Researcher: The target is a response regulator from Pedobacter: MRKKVHVVEDDEDIRFIIEFTLQDAGYDVSVSASAYDFKKHMVHHHPDLILMDIRLPDGDGLQLCKNLKEGSGTEEVPVILMSAHFPQHEMIDQYFANDFLSKPFELKTLLKRIEDHI

The starting antibody Fv, numbered sequentially along each chain, is: VH: QVQLLESGGGLVQPGRSLRLSCAASGFTLSDNSMHWVRQPPGKGLEWVSGSFFNGRRIVYADSVKGRFTISRDSAKNSLHLQMNSLRVEDTALYYCAKVDNEVLGDDSISFNLDIWGQGTMVTVSS VL: AIRMTQSPSSLSASVGDRVTITCRASQSSTPTVNWYQQKPGKAPNLLIYATSKRASGVPSRFSGSGSGTDFTLTISSLQPEDFATYYCQQNLGLTMTFGGGTKVEIK

In silico complex, binder last:
């Protein structure tokens, strides 16, 4: 069975590029465009890795990551965060993200990091 | 070695059609995003069309939308551009090119084109 | 649609000179630019991607910088083989736009 990656990204073109890049790499991919849609997805689905933008139209990816890591049944799911502006290193550690990617980055780098954590 | 070779250009009258071909060697075309870029004589580069993920997403410049169709032939490892209803302003050297990297920025995507063919000339004149 | 304005449209310089080419985007939402070099009668070659990263095999005298809407290609010490036309390029979503080009001539 293919590994499942869930992508949280509000920009339609970026979401499309990531989704099909990961599908072509052999992953089963699902997407959310908002914090609300992400929370709904996680009620019924358990991905093997979550890729999430910190800046979302209706939420904060740092806080979503913290909630996952403090939650029952989701704390072991690897989370990779993406952002153009990262807080200080200590704040990222407080949210227990497994990795982070500072924009801009190449999609090849994203694929490597997903392979490393999944 | 990685190469792209365009063909199918020529002299045609306005309103007529041409089909350009781009043969790829040294890599599998279906694994790559592929683009057509044109250059009118003595002028700069102009993007024409792009095919992403073996044609699962196709985009066109506004100037050619509805008239041009990009496609792929996996058996021949080739990219094609069907050009209908040609106009004088379509006169250009037509390149095919391969994307090397996609780079994600904050609210943007960047595609760089690392491998280009030599181009095939299309002249639209009455 | 994004518009890219390059300046100057042409310049003449001597071997060893520092050359600066600028590219201005009509929208600030596109934070990166690619640069290409095209010699007469040849296809373009990728020089710089992601604003500041050199493509494979590109000499260190080529550098890129910029942010927002303003981007710069710099040749720190112009060489005879650098006689060419240079193009900036950006994307808006899945579409591309090239700048008008800058022709660099050696005195």
């Amino acid at each position: 069975m293919r590994k499942k990656v869930h992508v949280v990204e509000d920009d339609e073109d970026i979401r499309f590029i990531i989704e099909f890049t990961l599908q072509d790499a052999g992953y089963d991919v699902s997407v959310s465009a908002s914090a609300y849609d992400f929370k709904k997805h996680m009620v019924h689905h358990h991905p093997d890795l979550i890729l999430m933008d910190i800046r979302l139209p209706d939420g904060d990816g740092l806080q979503l990551c913290k909630n996952l890591k403090e939650g029952s049944g989701t704390e072991e799911v690897p989370v990779i965060l993406m952002s153009a502006h990262f807080p200080q290193h200590e704040m990222i550690d407080q949210y227990f993200a497994n990795d982070f990617l500072s924009k801009p980055f190449e999609l090849k780098t994203l694929l490597k990091r997903i392979e490393d954590h999944i | 070695q990685v190469q792209l070779l365009e063909s199918g250009g020529g002299l045609v009258q306005p309103g007529r059609s041409l089909r350009l071909s781009c043969a790829a060697s040294g890599f599998t075309l279906s694994d790559n995003s592929m683009h057509w870029v044109r250059q009118p004589p003595g002028k700069g580069l102009e993007w024409v069309s792009g095919s992403f993920f073996n044609g699962r997403r196709i985009v066109y410049a506004d100037s050619v939308k509805g008239r041009f169709t990009i496609s792929r032939d996996s058996a021949k490892n080739s990219l094609h551009l069907q050009m209908n209803s040609l106009r004088v302003e379509d006169t250009a050297l037509y390149y095919c090119a391969k994307v090397d990297n996609e780079v994600l920025g904050d609210d943007s995507i960047s595609f760089n084109l690392d491998i280009w063919g030599q181009g095939t000339m299309v002249t639209v004149s009455s | 649609a994004i518009r890219m304005t390059q300046s100057p449209s042409s310049l003449s310089a001597s071997v060893g000179d520092r050359v600066t080419i600028t590219c201005r985007a009509s929208q600030s939402s596109t934070p990166t630019v690619n640069w290409y070099q095209q010699k007469p009668g040849k296809a373009p070659n990728l020089l710089i991607y992601a604003t500041s990263k050199r493509a494979s095999g590109v000499p260190s005298r080529f550098s890129g910088s910029g942010s927002g809407t303003d981007f710069t290609l710099t040749i720190s010490s112009l060489q005879p083989e650098d006689f060419a036309t240079y193009y900036c390029q950006q994307n808006l979503g899945l579409t591309m736009t090239f700048g008008g080009g800058t022709k660099v001539e050696i005195k």

Modeller: All structures and binding effects here are computed from models rather than measured.

Researcher: The first round combines heavy-chain L104S with light-chain L94I. L104, in CDR-H3, rests against target I14, I18, F105 and L107 and shares a backbone hydrogen bond with F105. L94, in CDR-L3, touches target D13 and I17. Does the pair raise, lower or preserve binding?

Modeller: It lowers predicted binding sharply, and no reliable pose emerges. Small, polar serine probably cannot fill that hydrophobic patch, although the light-chain substitution may contribute.

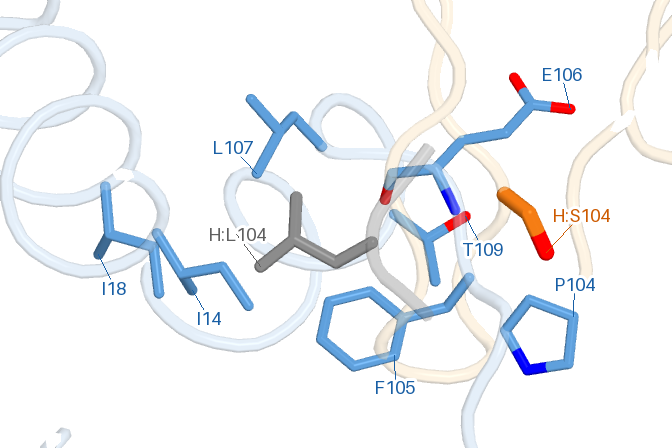
Heavy-chain L104S overlaid on the parent's pose near target I14, I18, F105 and L107, with the old side chain gray, the new one orange and target residues blue. Throughout, dashed lines are the polar contacts of just the one model drawn; only those that persist from model to model count as bonds in the text.

Researcher: Next is heavy-chain R57W/L104F, replacing the same leucine and a CDR-H2 arginine that touches target F16. True or false: the antibody no longer binds as well as the parent.

Modeller: True, it is predicted to bind far less well, and its placement is uncertain. Phenylalanine is hydrophobic but may be too bulky here; the tryptophan could equally be responsible.

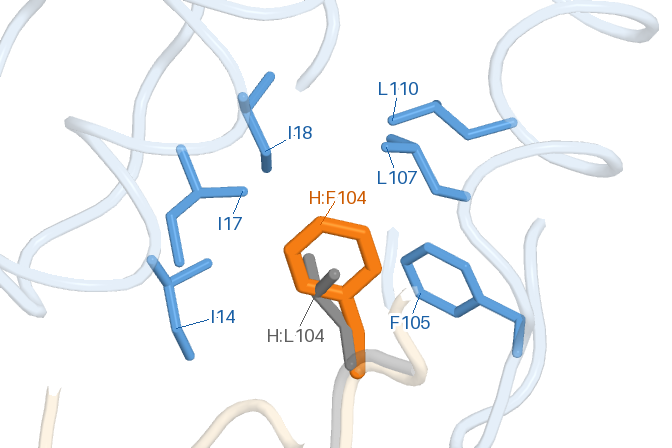
Heavy-chain L104F with target I14, I18, F105 and L107.

Researcher: Heavy-chain E102, in CDR-H3, lies against target L107, and their backbones share a hydrogen bond. What does E102D do to the strength of the complex?

Modeller: It greatly weakens the modelled complex, leaving no dependable structure. Aspartate keeps the charge but is one carbon shorter, so glutamate's nonpolar stem may be what matters beside the target's leucine.

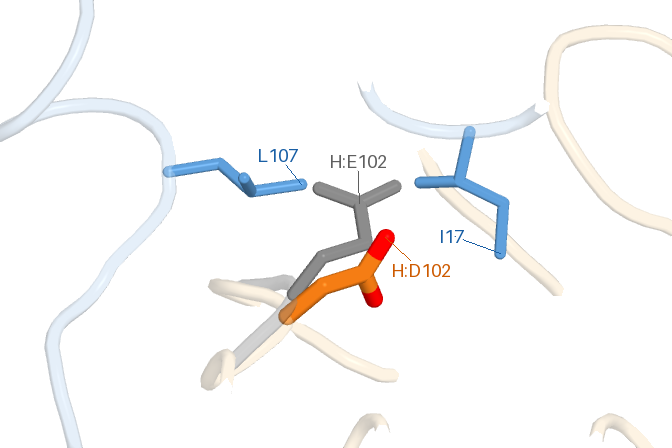
Heavy-chain E102D with target I17 and L107.

Researcher: Neighbouring heavy-chain V103 only grazes target P104, F105 and E106. Will the target be bound less tightly after V103A?

Modeller: Yes, much less tightly in the prediction, with no trustworthy pose. Such faint contacts do not explain the loss. Perhaps branched valine helps hold the loop in an extended shape.

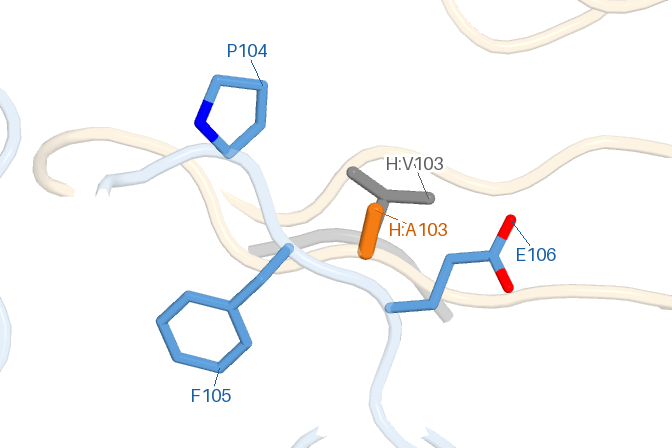
Heavy-chain V103A with target P104, F105 and E106.

Researcher: Heavy-chain D106, also in CDR-H3, has a salt bridge with target R55, a contact with A84 and a backbone hydrogen bond to K103. Does D106P raise, lower or preserve binding?

Modeller: It raises predicted binding, and this variant becomes the parent. Proline gives up the salt bridge and hydrogen bond but sits against target A84 and K103. Its ring may stiffen the loop enough to outweigh those losses.

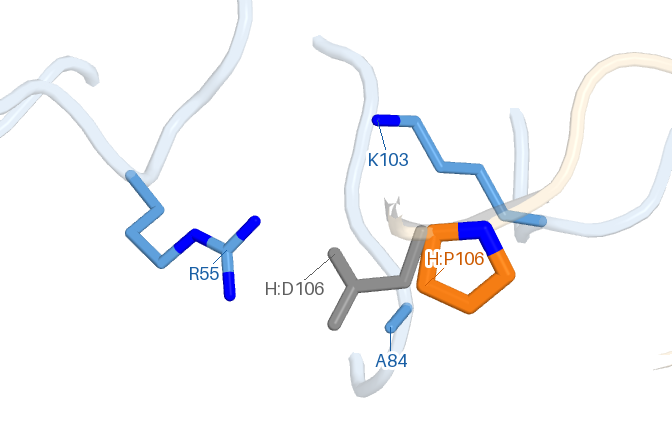
Heavy-chain D106P with target R55, A84 and K103.

Researcher: Now take heavy-chain R57E with light-chain Y49T. In this parent, R57 touches target F16 and forms a salt bridge with D13, while framework Y49 hydrogen-bonds to target E106. True or false: binding falls below the parent's.

Modeller: True, predicted binding falls steeply, and the pose is unresolved. Glutamate would plausibly be repelled by target D13, and threonine may be too short to reach target E106. The effects cannot be separated.

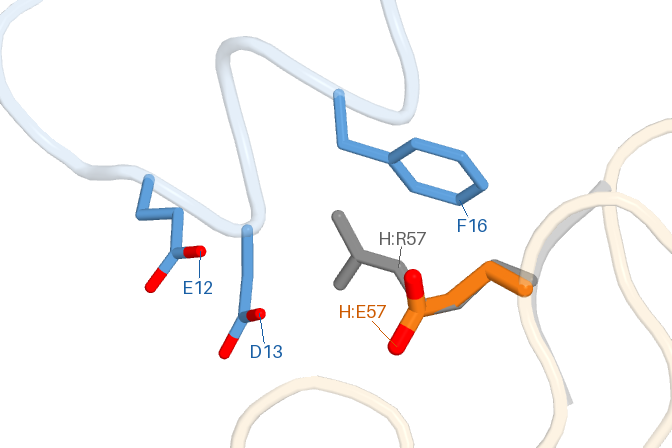
Heavy-chain R57E overlaid on the parent's pose near target E12, D13 and F16.

Researcher: Heavy-chain P106Y with light-chain Y49K replaces the proline against target A84 and K103 and the tyrosine bonded to target E106. What does that do to the complex?

Modeller: It is predicted to weaken it severely, and no contacts can be assigned with confidence. Losing proline's rigidity could be costly, or lysine may fit poorly despite the acidic residue nearby.

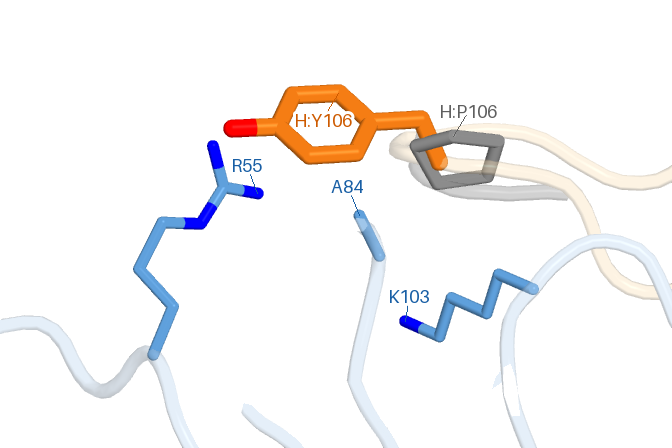
Heavy-chain P106Y with target R55, A84 and K103.

Researcher: This round pairs heavy-chain L104I with light-chain L92Y. L104 still meets target I14, I18, F105 and L107, while L92, in CDR-L3, has no consistent contact. Will the target be held less tightly?

Modeller: No, more tightly by prediction, so both substitutions enter the parent. Isoleucine loses target I18 but keeps the other contacts and the backbone hydrogen bond, and heavy-chain V103 now settles against target P104. Branching near the backbone may suit this stretch of loop. The tyrosine makes no lasting contact, though it could help indirectly.

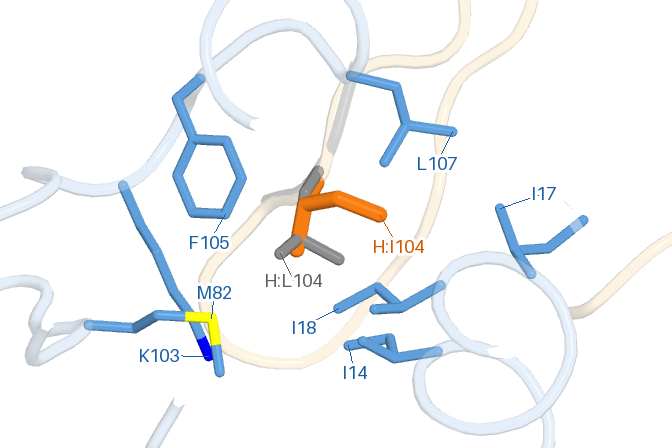
Heavy-chain L104I with target I14, I18, F105 and L107.

Researcher: Heavy-chain F52, in CDR-H2, touches target F16 and I17, and heavy-chain I109, in CDR-H3, touches target D13, I14 and I17. How does F52W/I109V affect the strength of the complex?

Modeller: It strengthens the modelled complex, and both are carried forward. Tryptophan keeps the same partners, while valine retains target I14 and I17 and releases D13. Heavy-chain I104 gains target I18, and light-chain T32 loses target P104. A larger ring and a smaller aliphatic group may together fit this helix better, but neither earns the credit alone.

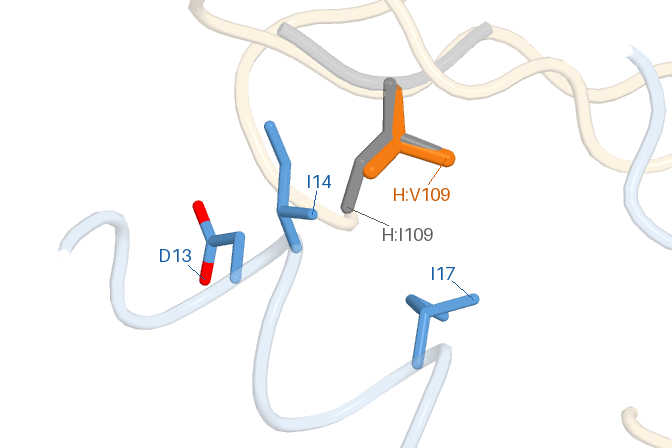
Heavy-chain I109V with target D13, I14 and I17.

Researcher: Consider heavy-chain R57K/G105Y. R57 now forms salt bridges with target E12 and D13 and touches F16; G105, in CDR-H3, just brushes target I14, K103 and P104. Is binding raised, lowered or preserved?

Modeller: Predicted binding is roughly preserved, and the parent stays. Lysine keeps target E12 and F16 but loses D13, while tyrosine meets target P104. Heavy-chain I104 trades target I18 for K103, heavy-chain E102 loses target I17, and light-chain L94 loses target D13. Gains and losses may cancel.

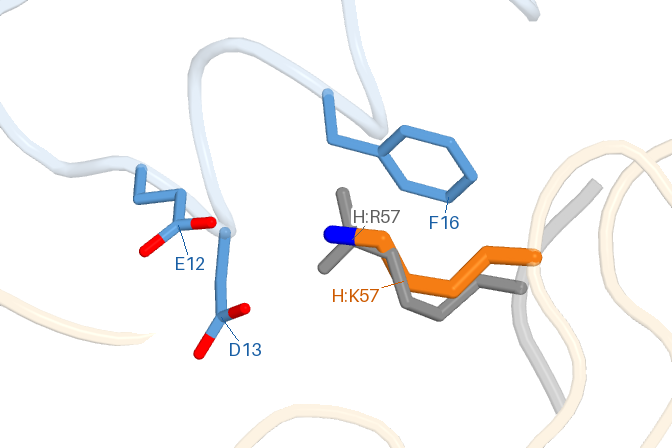
Heavy-chain R57K with target E12, D13 and F16.

Researcher: Light-chain G93, in CDR-L3, hardly reaches target D13. True or false: with G93R, the antibody binds less well than the parent.

Modeller: True, it is expected to bind far less well. The arginine forms salt bridges with target E12 and D13, but heavy-chain R57 loses its own to those residues, and heavy-chain F53 loses target F16. The newcomer seems to compete for charges that already have a partner.

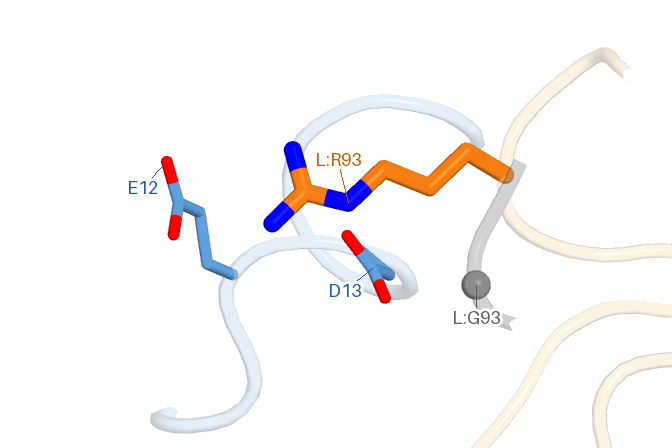
Light-chain G93R with target E12 and D13.

Researcher: Heavy-chain N101, in CDR-H3, makes only glancing contact with target E106 and K108. What does N101D do to the complex?

Modeller: It weakens it greatly in the prediction. Aspartate contacts both residues, bringing its negative charge close to target E106. That repulsion probably outweighs any attraction to the lysine.

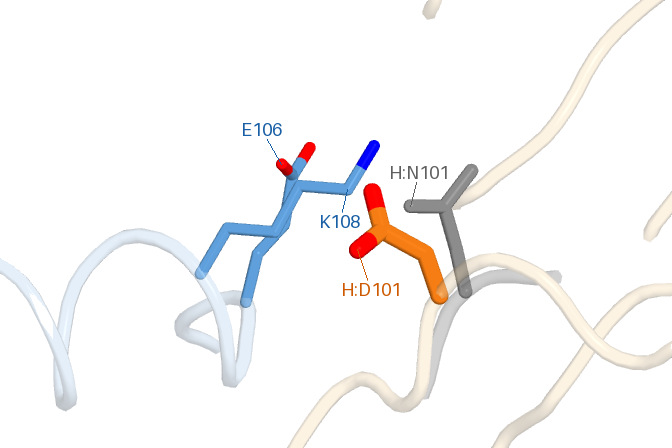
Heavy-chain N101D with target E106 and K108.

Researcher: Heavy-chain G105Y now comes with light-chain G93R. The first glycine skims target I14, K103 and P104, the second target D13. Will the target be bound less tightly?

Modeller: Yes, the computed binding is weaker. Tyrosine again meets target P104, and arginine pairs with target E12 and D13. Heavy-chain E102, V103 and I104 lose target I17, P104 and I18 respectively, although I104 gains target K103. Heavy-chain D107 also approaches the like-charged target D11. Heavy-chain R57 keeps its salt bridges here, so competition cannot fully explain the arginine's apparent cost; disturbed packing may contribute.

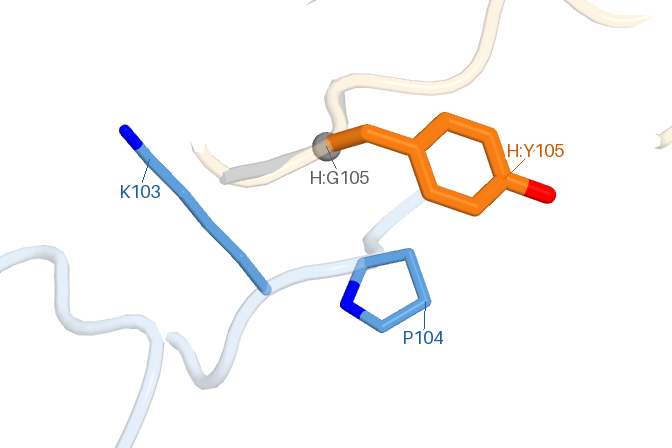
Heavy-chain G105Y with target K103 and P104.

Researcher: In the parent, heavy-chain E102 touches target I17 and L107, with a backbone hydrogen bond to the latter. Does E102I raise, lower or preserve binding?

Modeller: It raises predicted binding and is kept. Isoleucine retains those contacts and the bond. Heavy-chain N101 gains a hydrogen bond to target E106, while heavy-chain I104 loses target I18. Together with E102D, this suggests the position rewards nonpolar bulk and needs no charge.

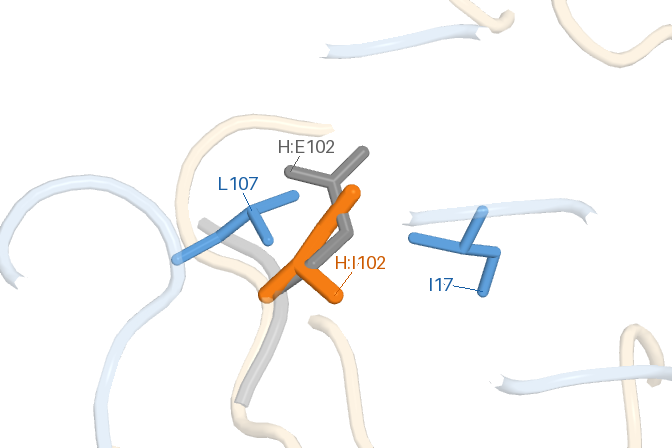
Heavy-chain E102I with target I17 and L107.

Researcher: Which design is best overall?

Modeller: The one with heavy-chain F52W/E102I/L104I/D106P/I109V and light-chain L92Y. It is predicted to bind far better than the start, with a confidently modelled interface: VH: QVQLLESGGGLVQPGRSLRLSCAASGFTLSDNSMHWVRQPPGKGLEWVSGSWFNGRRIVYADSVKGRFTISRDSAKNSLHLQMNSLRVEDTALYYCAKVDNIVIGPDSVSFNLDIWGQGTMVTVSS VL: AIRMTQSPSSLSASVGDRVTITCRASQSSTPTVNWYQQKPGKAPNLLIYATSKRASGVPSRFSGSGSGTDFTLTISSLQPEDFATYYCQQNYGLTMTFGGGTKVEIK

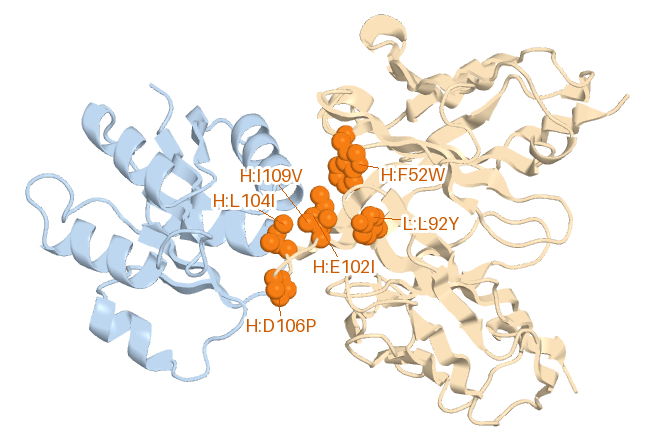
The whole final complex, with the target pale blue, the binder pale orange and side chains that differ from the start as orange spheres.

Researcher: What does this target want from a binder?

Modeller: The predictions favor branched hydrophobic residues at heavy-chain 102 to 104, covering target I14, I17, P104, F105 and L107, with backbone hydrogen bonds to F105 and L107. They favor proline at heavy-chain 106 and, as a pair, tryptophan at 52 and valine at 109. Heavy-chain F53 and R56 and light-chain L94 add packing along the target helix bearing F16, I17 and F20.

Around that core, the favored design matches charges: heavy-chain R57 with target E12 and D13, heavy-chain D107 with target R55, and light-chain K53 with target E106, beside a neutral heavy-chain N101.

The predictions disfavor shortening heavy-chain 102 or 103, an acid at heavy-chain 101, and arginine at light-chain 93. Serine or phenylalanine at heavy-chain 104, tryptophan or glutamate at 57, tyrosine at 106, and threonine or lysine at light-chain 49 also look risky, though each appears only alongside another substitution.